The target is an MmcQ-like protein.

Target sequence: MLTEERFCKLALGFPEAVQSGHFDVTDFRVRGKIFATLRPKDGRAVVKLSPDEQRLLMETAAGQFEPIPGSWGQRGWTRVVLDMADEASVRHAMAMGWRSVAPKTLLQAAP

Starting minibinder: MSEKEEEEELYRRFERVARILLRMLRKNGAEEEARELEKAVEEAKRAYKRGSRGGIRAMRRILEAARILYLALRRAR

All structures and outcomes here come from comparing computed models of the complex, and none is measured.

The first design makes the swap Ile20→Arg in binder helix 1, where isoleucine rests against the target's Arg55. Carrying it, the binder is predicted to bind far more weakly than the starting sequence, which remains the baseline. No reliable bound arrangement emerges, perhaps because the new positive charge is repelled by Arg55.

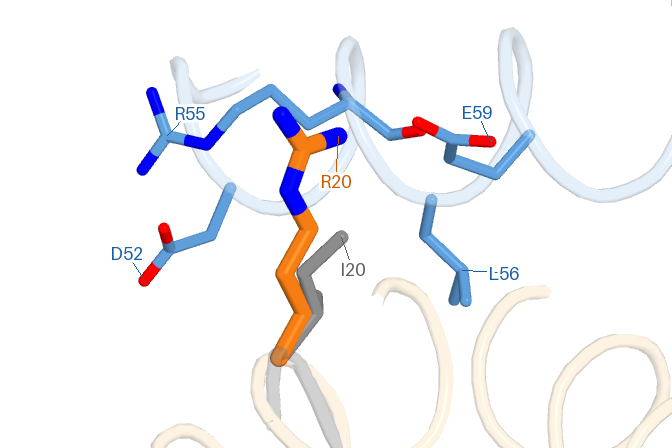
Ile20→Arg is overlaid on the baseline pose, with the old side chain gray, the new one orange, and target Asp52, Arg55, Leu56 and Glu59 blue. Here and below, any dashes link polar atoms that lie close in one sampled model; the discussion ignores those that don't recur across predictions.

Arg67→Ala changes binder helix 3. The arginine lies against target Leu56, Leu57, Thr60 and Met96, and hydrogen-bonds to Ser89, His92 and both the side chain and backbone of Thr60. This swap seems highly unfavorable to predicted binding. The binder has no dependable placement, probably because a methyl group replaces neither the packing nor the hydrogen bonds.

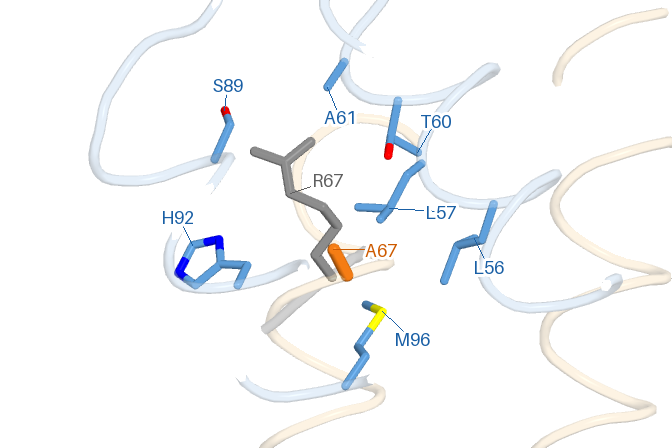
Arg67→Ala is shown among target Leu56, Leu57, Thr60, Ser89, His92 and Met96.

One helical turn along, Leu71→Phe replaces a side chain nestled against target His92, Ala95 and Met96. For this variant, modelled binding deteriorates sharply. The complex becomes uncertain, which suggests that a rigid aromatic ring, although hydrophobic, fits this space poorly.

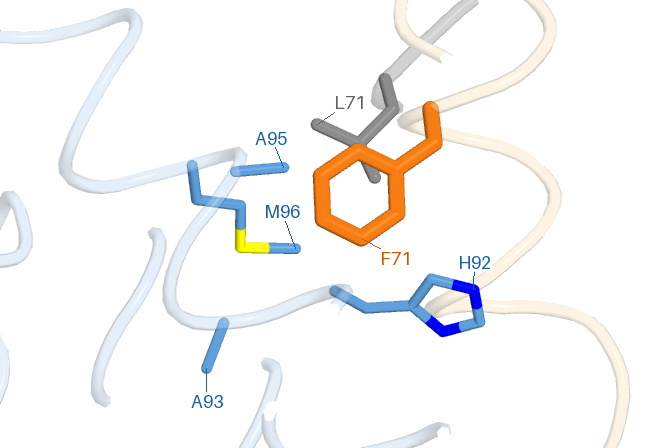
Leu71→Phe appears beside target His92, Ala95 and Met96.

Arg74→Glu reverses a charge in binder helix 3. The arginine forms a salt bridge with target Glu53, and it leans on target Arg99 while hydrogen-bonding to that residue's backbone. With glutamate, the predicted interaction is much weaker than the baseline's. Its contacts cannot be assigned reliably, but repulsion from Glu53 is a plausible cause.

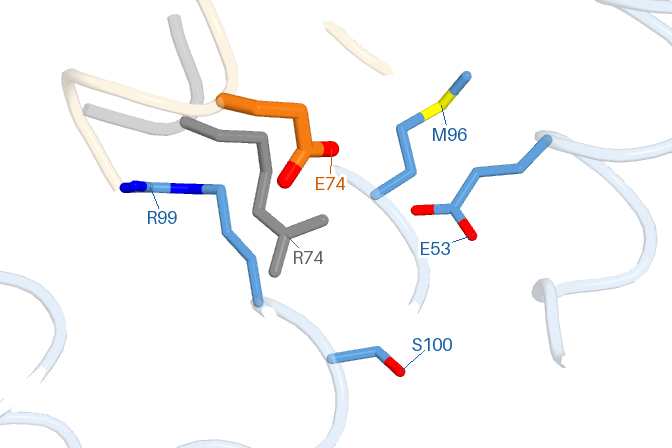
Arg74→Glu is drawn with target Glu53, Met96 and Arg99.

Arg74→Leu exchanges the same arginine, with its links to target Glu53 and Arg99, for an uncharged side chain. The swap appears favorable to computed binding, and this design becomes the baseline. Leu74 lacks the salt bridge but hydrogen-bonds to Arg99 through its own backbone. Leucine may help by removing a positive charge near Arg99 without putting a negative one near Glu53.

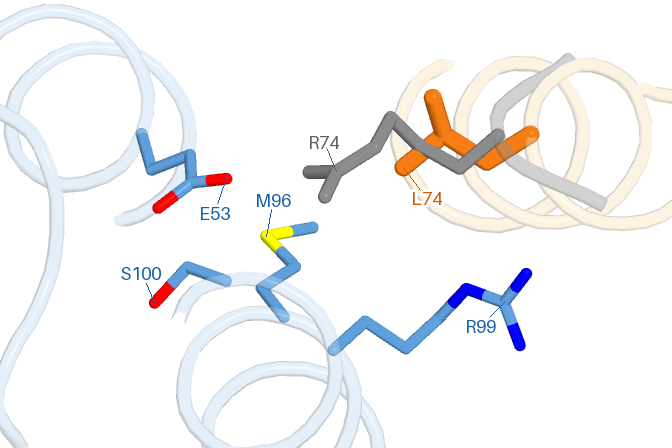
Arg74→Leu is drawn with target Glu53, Met96 and Arg99.

With Leu74 carried forward, Leu71→Glu alters the binder's contact with target His92, Ala95 and Met96. Binding is expected to fall steeply, and no convincing complex forms. Burying a carboxylate against this largely nonpolar patch is probably costly. Taken with phenylalanine, the result suggests that both shape and hydrophobicity matter here.

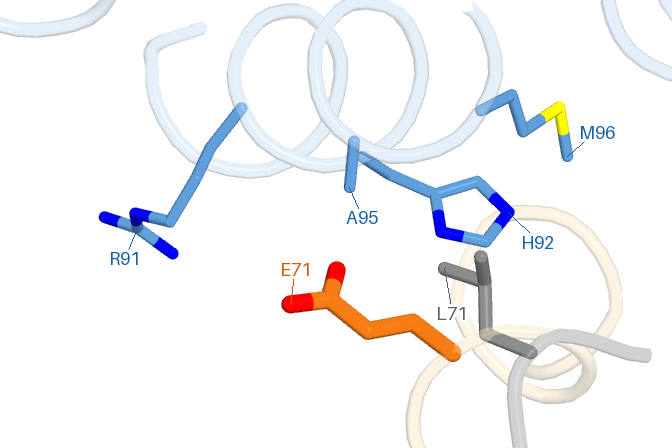
Leu71→Glu is shown near target Arg91, His92, Ala95 and Met96.

Arg75→Met, near the end of binder helix 3, replaces an arginine that sits close to the like charge of target Arg99. Carrying methionine, the binder has a weaker predicted interaction than the baseline. Met75 only grazes Arg99. Removing a repulsion would ordinarily help, so the contacts do not explain this loss.

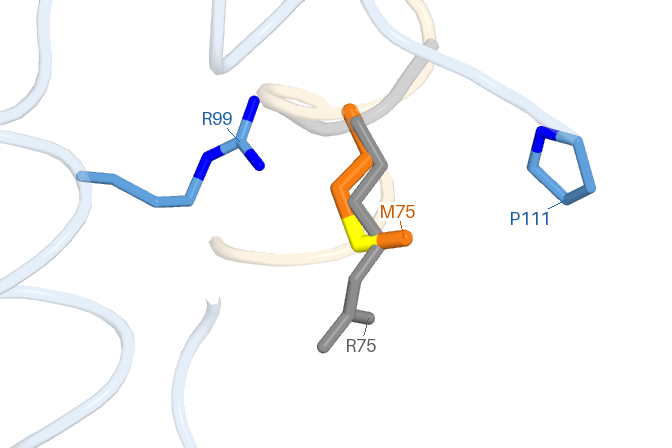
Arg75→Met appears with target Arg99 and Pro111.

Ile20→Arg now enters the Leu74 baseline, where the isoleucine touches target Asp52 as well as Arg55. It seems strongly unfavorable to modelled binding in this setting too. The binder's position is unresolved, and any attraction to Asp52 apparently fails to offset lost packing or the nearby charge of Arg55.

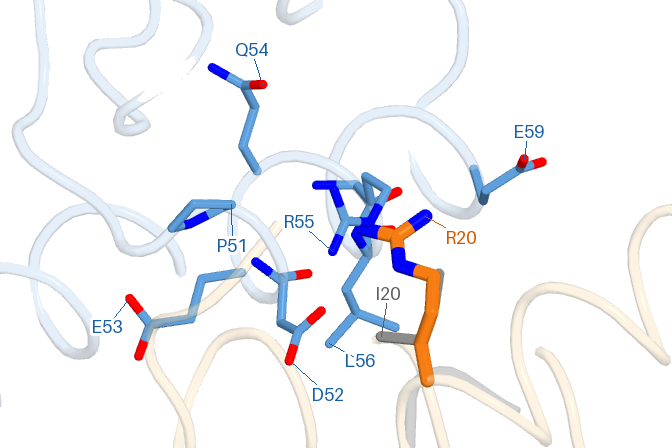
Ile20→Arg is superimposed on the Leu74 baseline pose near target Asp52, Arg55 and Leu56.

Arg13→Met changes a residue of binder helix 1 that lies against target Glu59. For this variant, predicted binding worsens greatly. No trustworthy pose remains. Methionine keeps much of arginine's length, so the missing ingredient may be the positively charged, hydrogen-bonding tip beside the glutamate.

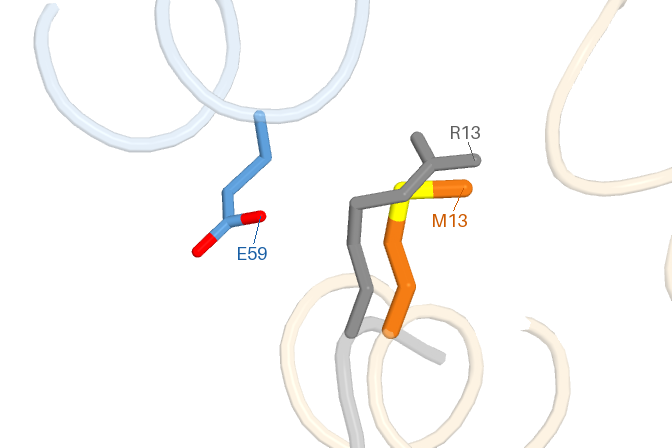
Arg13→Met is shown beside target Glu59.

Arg23→Pro, also in helix 1, replaces an arginine that makes a salt bridge with target Asp52 while lying near the positive target Arg55. With proline, the computed interaction roughly matches the baseline's, and the swap is not kept. Pro23 has no consistent target contact. Elsewhere, binder Ile20 trades target Asp52 for Leu56, while binder Tyr70 and Arg75 gain packing against target Leu56 and Arg99, respectively. Proline usually strains a helix, but these adjustments and the relieved repulsion may balance the costs.

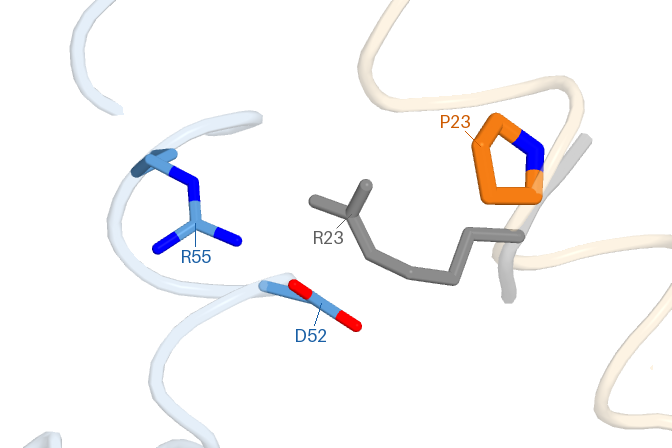
Arg23→Pro is drawn with target Asp52 and Arg55.

Arg13→His puts a ring in place of the binder arginine that touches target Glu59. In the baseline, this swap appears very unfavorable to predicted binding. The binder cannot be placed with confidence. Histidine is shorter and mostly neutral, so it is probably a poor partner for Glu59.

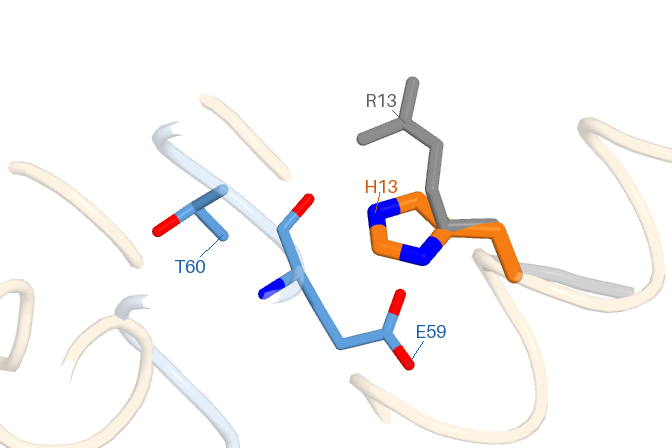
Arg13→His is laid onto the baseline pose beside target Glu59 and Thr60.

Arg13→Ala trims the same neighbor of target Glu59 to a methyl group. Modelled binding declines, though less than with methionine or histidine. Ala13 makes no lasting contact with the target. All three replacements point to a preference for arginine beside Glu59, but the contacts leave open why the smallest costs least.

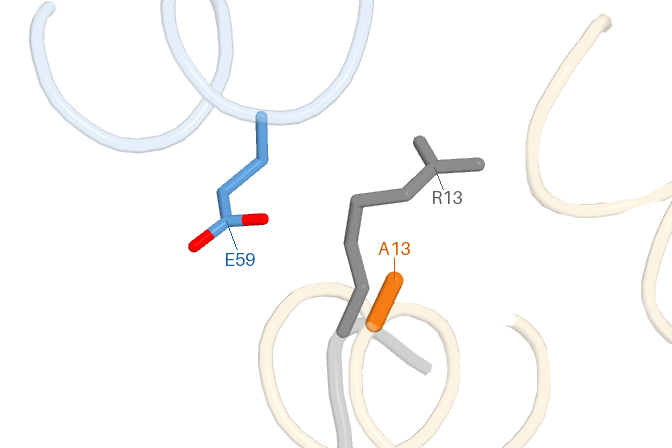
Arg13→Ala is shown beside target Glu59.

Met24→Arg changes a residue of binder helix 1 that stretches across target Asp52, Glu53 and Leu56. Carrying arginine, the binder is predicted to hold the target far more weakly. No clear binding mode emerges despite the acidic neighbors, suggesting that methionine's flexible, nonpolar packing matters more than an opposite charge.

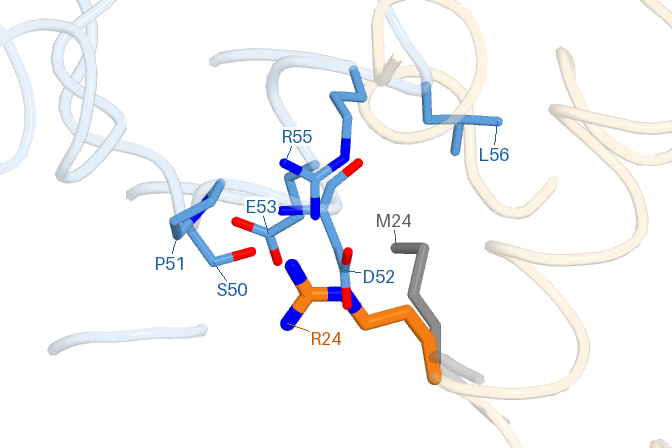
Met24→Arg is overlaid on the baseline pose near target Asp52, Glu53 and Leu56.

Arg67→Trp replaces the binder arginine that, in this baseline, contacts target Leu56, Leu57, His92 and Met96 and hydrogen-bonds to Thr60, Ser89 and His92. The swap seems severely detrimental to computed binding, leaving the complex poorly defined. Since tryptophan and alanine both fare badly, the site probably depends on arginine's combination of a slender stem and a tip rich in hydrogen-bond donors.

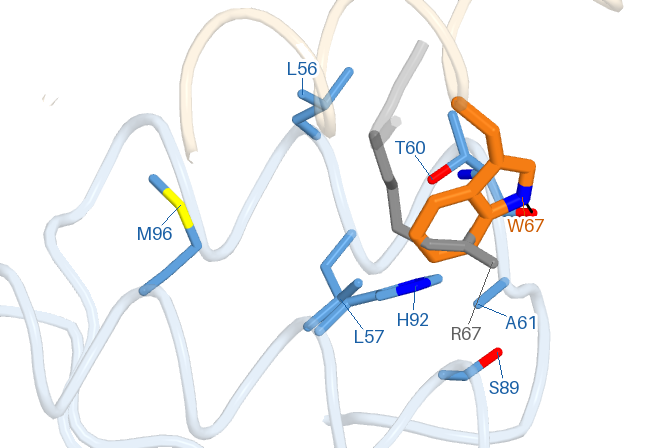
Arg67→Trp is shown among target Leu56, Leu57, Thr60, Ser89, His92 and Met96.

Ile20→Asn puts a neutral amide where the binder's isoleucine meets target Asp52 and Arg55. For this variant, binding is expected to deteriorate greatly. There is no reliable pose to inspect. With both asparagine and arginine disfavored, the position likely needs a hydrophobic group against the carbon portions of those charged target side chains.

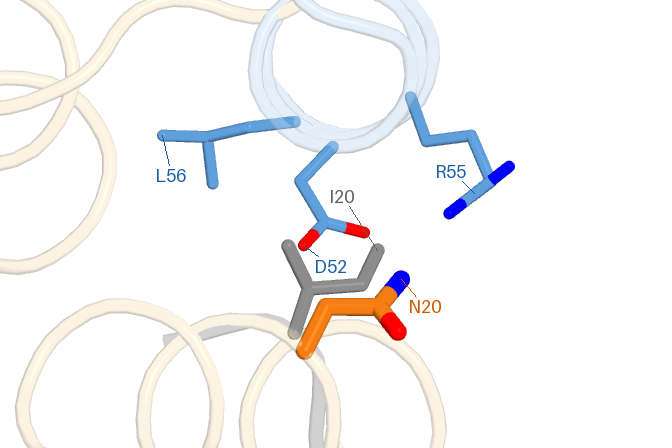
Ile20→Asn is superimposed on the baseline pose beside target Asp52, Arg55 and Leu56.

Glu33→Gln neutralizes a residue in binder helix 2 that has no regular contact with the target. Carrying this swap, the binder forms a much stronger predicted interaction, and the design becomes the baseline. Gln33 also stays off the interface. The only new proximity is between binder Arg77 and target Arg99, which are like charges, so the contacts do not account for the gain. An indirect effect on the binder's own fold or charge is possible.

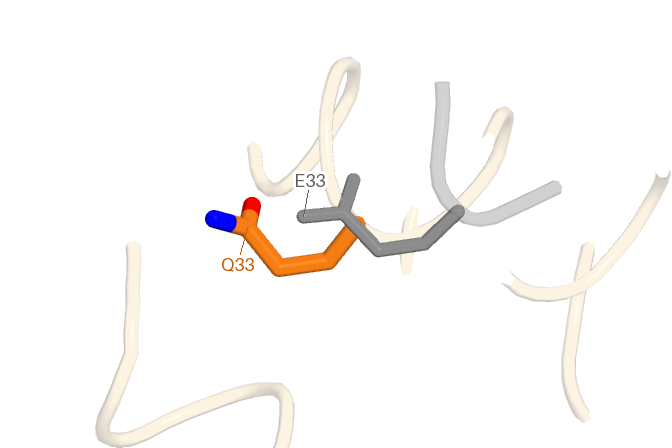
Glu33→Gln is shown with no target residue near enough to draw.

The best design overall carries Arg74→Leu + Glu33→Gln. Its interface is modelled with confidence, and its predicted binding is far better than the starting binder's.

Final sequence: MSEKEEEEELYRRFERVARILLRMLRKNGAEEQARELEKAVEEAKRAYKRGSRGGIRAMRRILEAARILYLALLRAR

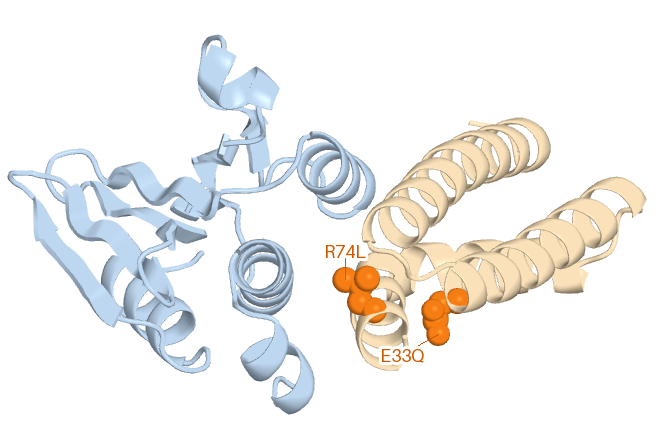
The final complex shows the target in pale blue and the binder in pale orange, with the side chains from Arg74→Leu + Glu33→Gln as orange spheres.

Against this target, the predictions favor an interface carried by binder helices 1 and 3. On helix 3, they favor arginine at 67, packing near target Leu56, Leu57 and Met96 while hydrogen-bonding to Thr60, Ser89 and His92, and leucine at 71 against target His92 and Ala95. On helix 1, they favor arginine at 13 beside target Glu59, with hydrophobic Ile20 and Met24 covering the target surface from Asp52 to Leu56. They also prefer leucine at binder position 74, arginine over methionine at 75 and, away from the interface, glutamine at 33, while the salt bridge from position 23 appears dispensable.

In the binder, the predictions argue against polar or charged replacements at 20, arginine at 24, an aromatic ring or an acid at 71, an acid at 74, and giving up the arginine at 13 or 67. Even beside charged target residues, they often favor a well-fitted nonpolar side chain.